A phenylalanine sits among the leucines, lysines and glutamates of a helical patch on our target, a recombinase from Kordia. The binder facing it is a nanobody. Every structure and binding effect described here is computed, not measured.

Target sequence: MITKKQHEKLKSILGYHYANDVLKILKTRGITNRKGTAYGKSMIRNVYNGLNENKKIEAAIFDLCAQKLKEKEEETNRRNKMLGIESNTDTLNQNN

Starting nanobody: QVQLQESGGGLVQAGGSLRLSCAASRGAMNFATMGWYRQAPGKEREFVATISFLFPDNYADSVKGRFTISRDNAKNTVYLQMNSLKPEDTAVYYCAAGYSLGPYAGPIPPSKYDYWGQGTQVTVSS

A model of the two together, with the target as the first chain:
């Protein structure tokens, strides 16, 4: 079950708009409820908030968090290149 | 592009202490997991410790209670405090970092780290 401390850290990265992304991950993995259909968003929110335990949904949430951390790094790098901030490898004379 | 730089290795007497440091060579990094591994001559690389964005610190049984992993978020640097060192701790120590979170109970597989340091030698004499 997601703890209060874990939830605080997850929220700092995922915020409030995570449920569709989690459902997409679950669909790719073939994970369904007991009826063989997709989980509802309320179940995703309950697991995220630490109100229910579901190891497969929790793993999807953690993987989404790791993906967002990587995307944040990639976006920072792209923005810095666009603005010329970290450009010592982009000097006009590569291989001088 | 990103390089991990280890420091703090060396020669120490049994019972002594060392503190290893590992810093990224470029600005702030949003690593999900950082860790320490070690490899003694004739052995496979083995897990020592991990620090995670989300999960509690984790240690190999052989170092639990003697080694402490910590992280300086402002410097994006990870440390390994090694106390009560034994000759069996002699190895090359490697820093690793990446954007994968491991399972609840254990370290992530070595193949899931995105970056590795070159290693630092720790030698514990009796």
């Amino acid at each position: 079950m997601i703890t209060k401390k874990q939830h605080e850290k997850l929220k700092s990265i995922l915020g409030y708009h995570y449920a569709n992304d989690v459902l997409k991950i679950l669909k790719t993995r073939g994970i369904t409820n007991r009826k063989g259909t997709a989980y509802g968003k309320s179940m995703i929110r309950n697991v995220y908030n630490g109100l229910n335990e579901n190891k497969k949904i929790e793993a999807a949430i953690f993987d989404l968090c790791a993906q967002k951390l990587k995307e944040k790094e990639e976006e920072t790098n792209r923005r810095n290149k666009m603005l010329g901030i970290e450009s010592n490898t982009d000097t006009l004379n590569q291989n001088n | 592009q990103v390089q991990l730089q280890e420091s703090g290795g060396g020669l120490v007497q049994a019972g002594g202490s060392l503190r290893l440091s590992c810093a990224a060579s470029r600005g702030a990094m949003n690593f999900a997991t950082m860790g320490w591994y070690r490899q003694a001559p004739g052995k496979e690389r083995e897990f020592v410790a991990t620090i995670s964005f989300l999960f509690p610190d984790n240690y190999a049984d052989s170092v639990k209670g003697r080694f402490t992993i910590s992280r300086d978020n402002a410097k994006n640097t990870v440390y390994l405090q090694m106390n009560s060192l034994k000759p069996e701790d002699t190895a090359v120590y490697y820093c690793a970092a990446g954007y994968s979170l491991g399972p609840y109970a254990g370290p992530i597989p070595p193949s899931k780290y995105d970056y590795w340091g070159q290693g630092t030698q720790v030698t514990v004499s009796s």

That phenylalanine is target F62, and the binder's L54, F55 and L101 begin against it. Each variant is compared with the template, the best design so far.

## F55Y

What does one added hydroxyl do, as F55Y in CDR2? The variant comes out far behind in the prediction. F55 rests against target F62, while the tyrosine version cannot be placed reliably. A polar tip may suit this greasy contact poorly.

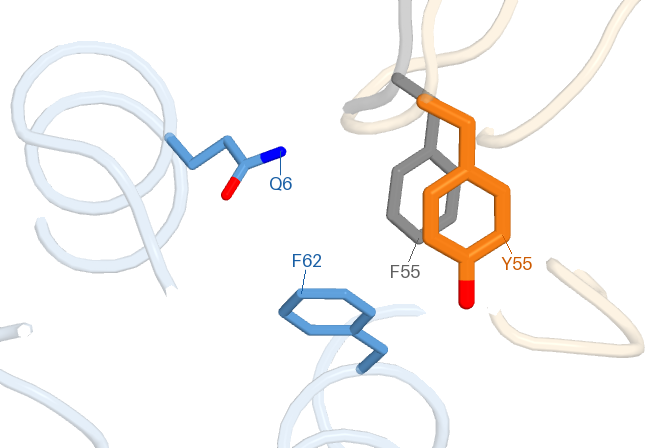
F55Y is shown with the old side chain gray, the new one orange, and target Q6 and F62 blue. Dashes in these pictures mark polar contacts in a single prediction; the text goes by what most predictions agree on, which may be fewer bonds.

## N30V

How does N30V, trading an amide for a branched hydrocarbon in CDR1, fare? The modelled interface deteriorates. N30 lies against target L69 and K72, whereas valine keeps no lasting contact and the binder docks differently. Hydrophobicity alone seems insufficient here.

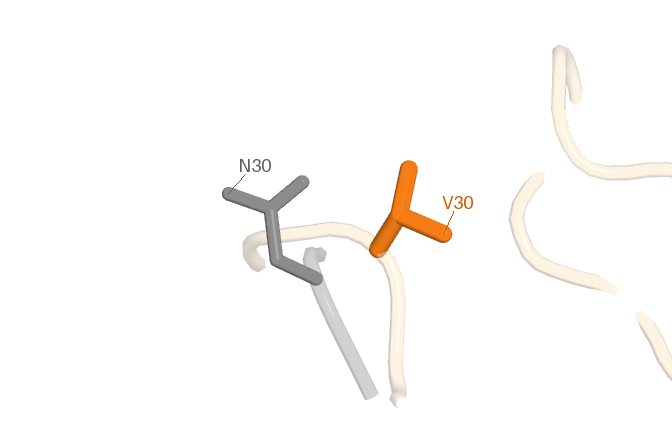
N30V is shown with the old binder laid onto the new pose and no target residue near enough to draw.

## Y104G

What happens when Y104G removes a CDR3 side chain? This variant comes out ahead in the prediction and becomes the template. Tyrosine only grazes target K55, and glycine has no consistent partner, so contacts do not explain the gain. The binder shifts, perhaps because a more flexible loop settles more easily.

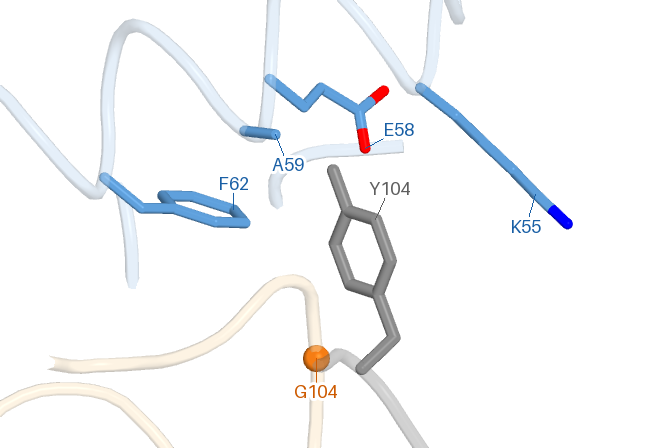
Y104G appears beside target K55, E58, A59 and F62.

## L101P

And a proline in CDR3, with L101P? The modelled interface deteriorates sharply. Leucine touches target F62, C65 and A66; proline keeps only F62. As the binder shifts, its F53 also loses target C65 and L69. New contacts, including a salt bridge from binder D114 to target K70, apparently cannot replace that hydrophobic packing.

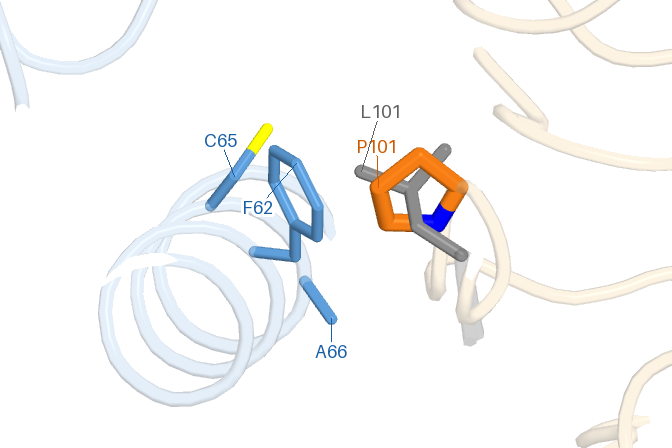
L101P is drawn with target F62, C65 and A66.

## F53L

Can leucine stand in for a CDR2 ring, as F53L? The prediction puts it far behind. F53 spans target K9, I13, C65 and L69, and with leucine no dependable binding arrangement emerges. A broad, flat ring probably bridges these residues in a way the smaller side chain cannot.

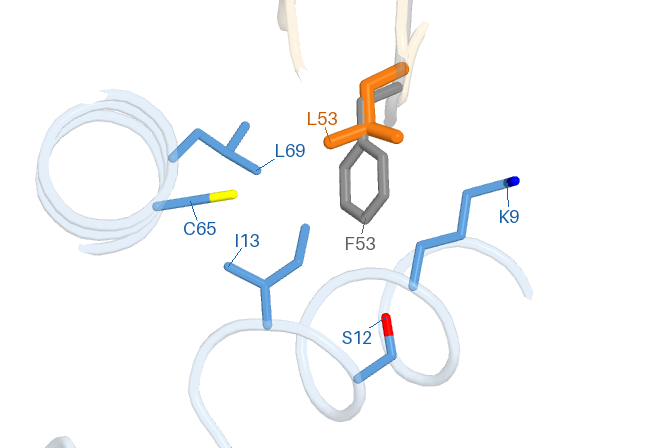
F53L sits among target K9, S12, I13, C65 and L69.

## L54R

What follows when L54R brings a positive charge into CDR2? There is a large deterioration in the modelled interface. Leucine nestles against target Q6, L10 and F62, while the arginine variant finds no convincing placement. Burying a long, charged group on this mostly nonpolar surface is likely costly.

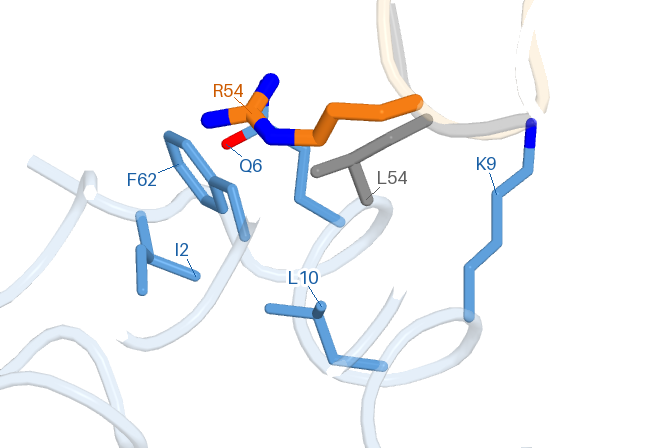
L54R is laid onto the earlier design's pose, near target Q6, L10 and F62.

## L101V

Does a shorter hydrophobic side chain suit CDR3, as L101V? It comes out behind in the prediction. Leucine's contacts with target F62, C65 and A66 give way to another docking arrangement, in which valine touches A59 and its backbone hydrogen-bonds to D63. Like proline, valine may lack the reach to fill leucine's place.

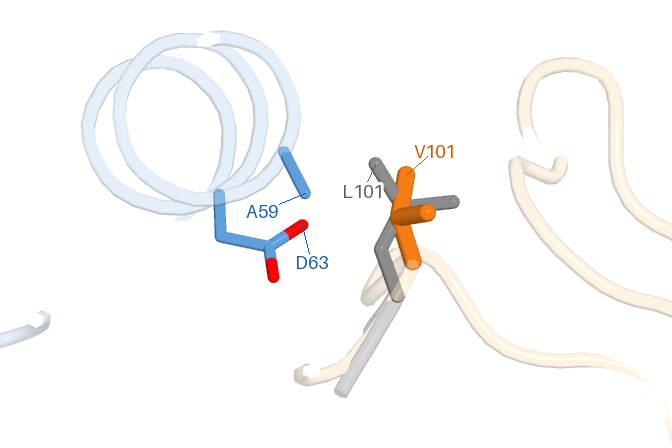
L101V is shown with target A59 and D63, the old binder laid onto the new pose.

## F55L

What if F55L keeps this CDR2 position hydrophobic but makes it aliphatic? The modelled interface deteriorates greatly. The template pairs F55 with target F62, but the variant's position on the target is uncertain. Together with F55Y, this suggests a preference for a ring without a polar group.

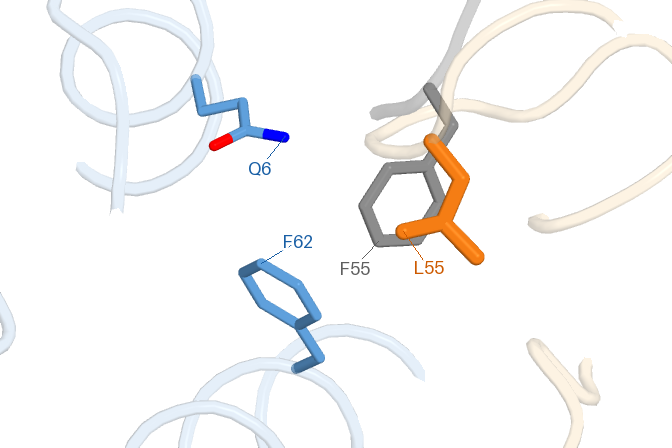
F55L appears with target Q6 and F62.

## Y99Q

How does an amide compare with a phenol, as Y99Q in CDR3? Glutamine falls far behind in the prediction. Y99 lies across target L69, K70 and E73, and without it no trustworthy complex forms in the model. The ring plausibly covers the leucine and the hydrocarbon stems of the charged residues.

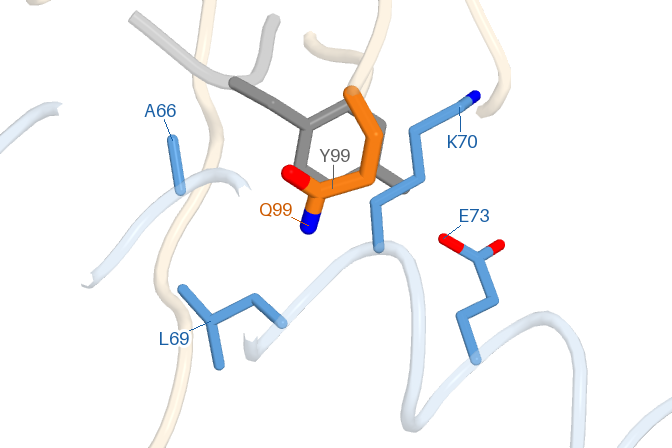
Y99Q faces target A66, L69, K70 and E73.

## S100I

What about S100I, a bulkier, nonpolar residue next door in CDR3? The modelled interface improves, and the mutation joins Y104G in the template. Serine brushes target A66; isoleucine brushes both D63 and A66. The binder shifts, its N30 leaving target K72 and its Y99 leaving target E73. These contacts offer no clear reason for the gain.

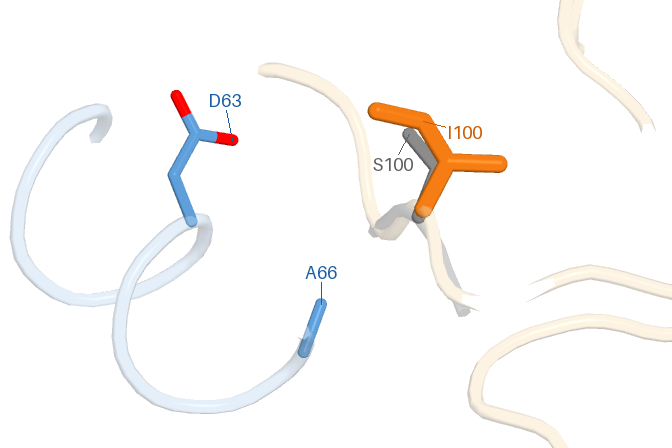
S100I is drawn beside target D63 and A66.

## Y99D

Would a negative charge in CDR3, from Y99D, help or hurt? This variant lands far behind in the prediction. Tyrosine rests on target L69 and K70, whereas aspartate leaves the docking unresolved. Although it could in principle pair with the lysine, it probably offers too little surface, as glutamine does.

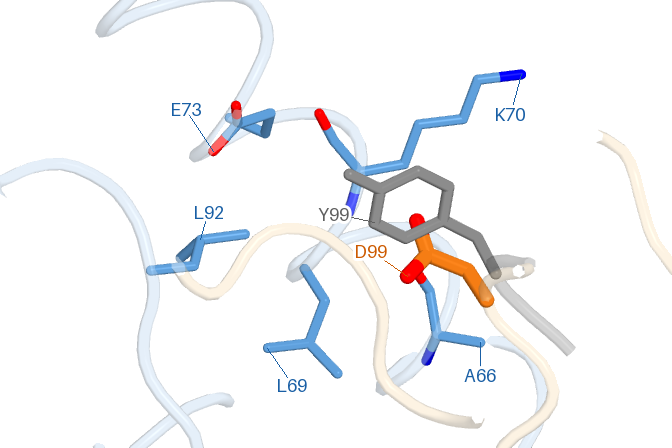
Y99D is laid onto the earlier design's pose, near target L69, K70 and E73.

## N30Y

What does a ring in CDR1, through N30Y, change? The modelled interface holds about level, and the template stays. N30 now only skims target L69 and E73. Tyrosine presses against both and K72, and binder Y99 regains target E73. More contact, then, need not mean stronger predicted binding.

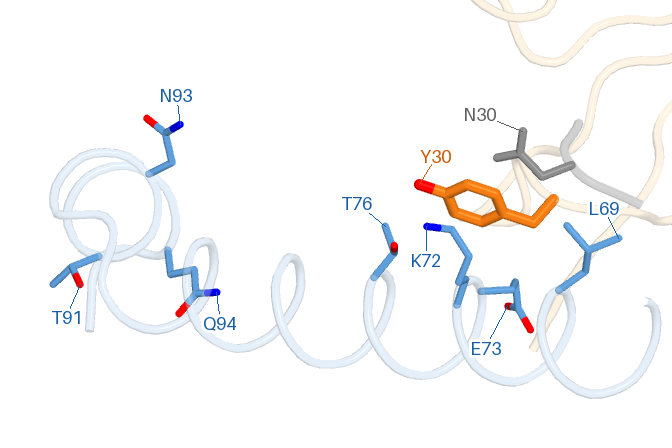
N30Y appears with target residues including L69, K72 and E73.

## Y99W

Where does Y99W, enlarging the CDR3 ring, end up? It comes out ahead in the prediction and is carried into the template. Tyrosine covers target L69 and K70, and tryptophan extends that to E73. Alongside glutamine and aspartate, this suggests that broad aromatic surface suits this stretch of helix.

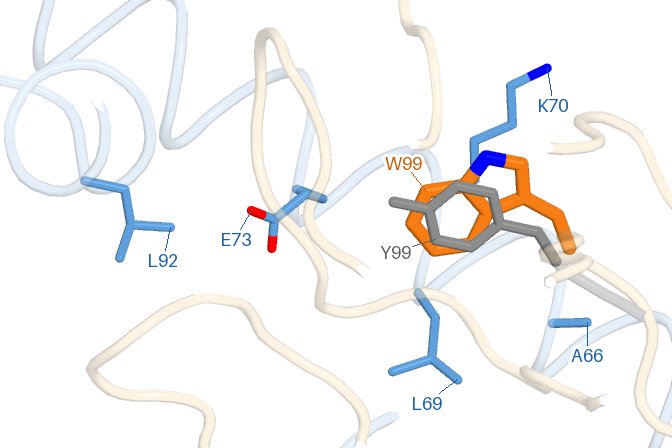
Y99W is shown with target A66, L69, K70, E73 and L92.

## A32W

How does tryptophan do in CDR1, as A32W? Here the modelled interface deteriorates severely. Alanine sits against target A66, but tryptophan holds no stable contact. The binder shifts, and its F53 loses target I13, C65 and L69. The likely cause is too much bulk where the proteins approach closely.

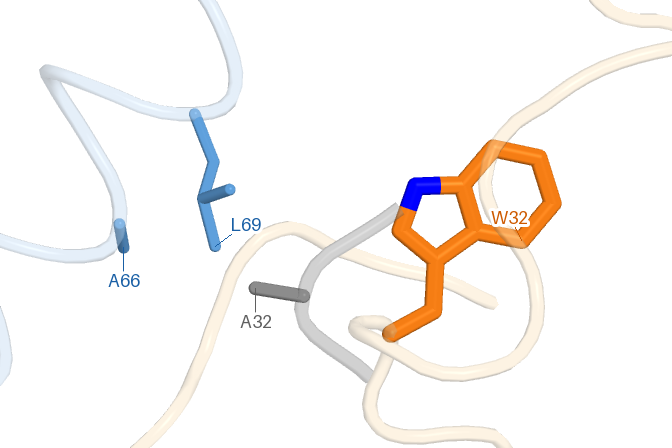
A32W is drawn near target A66 and L69.

## N30Y with W99

What does N30Y do now that the template carries W99? It comes out far behind in the prediction. In this template, N30 touches and hydrogen-bonds to target E73; tyrosine instead meets K72, and the binder shifts. Asparagine lacks that bond in the earlier comparison, which may explain why the same mutation is neutral there.

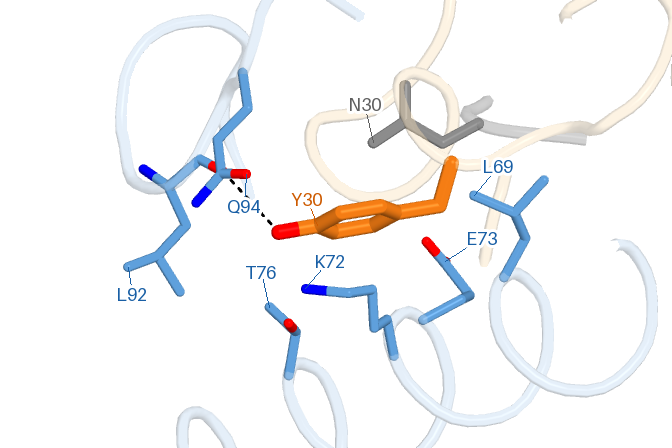
N30Y is shown near target L69, K72, E73 and T76.

## F55Y with W99

And how does F55Y behave alongside the altered CDR3? The modelled interface again deteriorates steeply. Tyrosine touches target F62 just as phenylalanine does, though the binder shifts. The contacts alone do not explain the loss, but an ill-accommodated hydroxyl would fit both F55Y results.

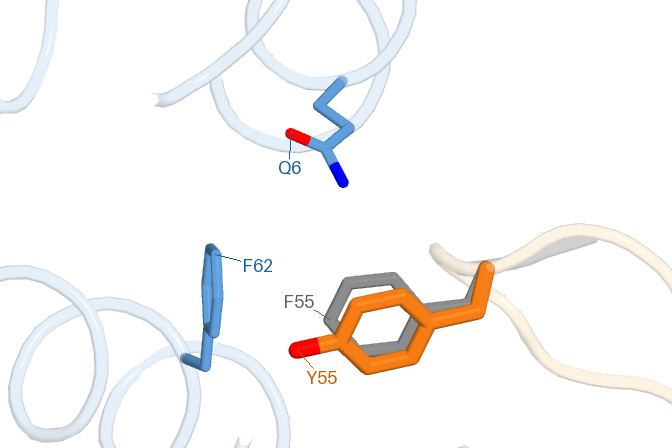
F55Y sits beside target Q6 and F62.

## What this target wants

The best design carries Y99W/S100I/Y104G and comes out far ahead of the start, with a confidently predicted interface.

Its sequence: QVQLQESGGGLVQAGGSLRLSCAASRGAMNFATMGWYRQAPGKEREFVATISFLFPDNYADSVKGRFTISRDNAKNTVYLQMNSLKPEDTAVYYCAAGWILGPGAGPIPPSKYDYWGQGTQVTVSS

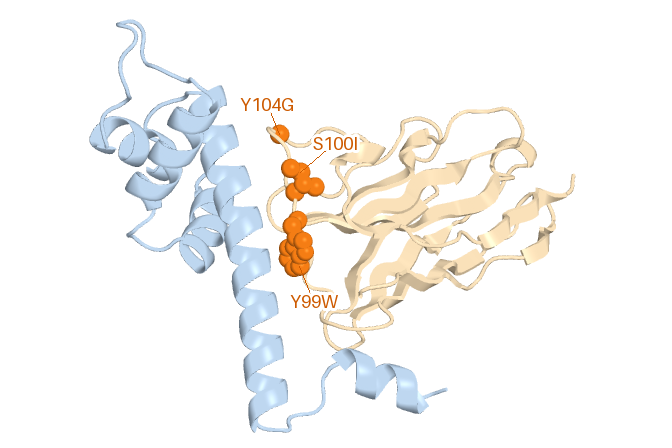
The whole final complex shows the target pale blue, the binder pale orange, and side chains differing from the start as orange spheres.

The predictions favor a hydrophobic cluster around target F62, built from phenylalanine at binder position 55 and leucines at 54 and 101. They also favor phenylalanine at 53, spanning target K9, I13, C65 and L69, and tryptophan at 99, across target L69, K70 and E73.

Around that core, the modelled binder does best with a small alanine at 32, an asparagine at 30 that can hydrogen-bond to target E73, and, for less evident reasons, isoleucine at 100 and glycine at 104. The predictions argue against shrinking the core side chains, placing arginine at 54 or aspartate at 99, adding a hydroxyl at 55, or crowding position 32.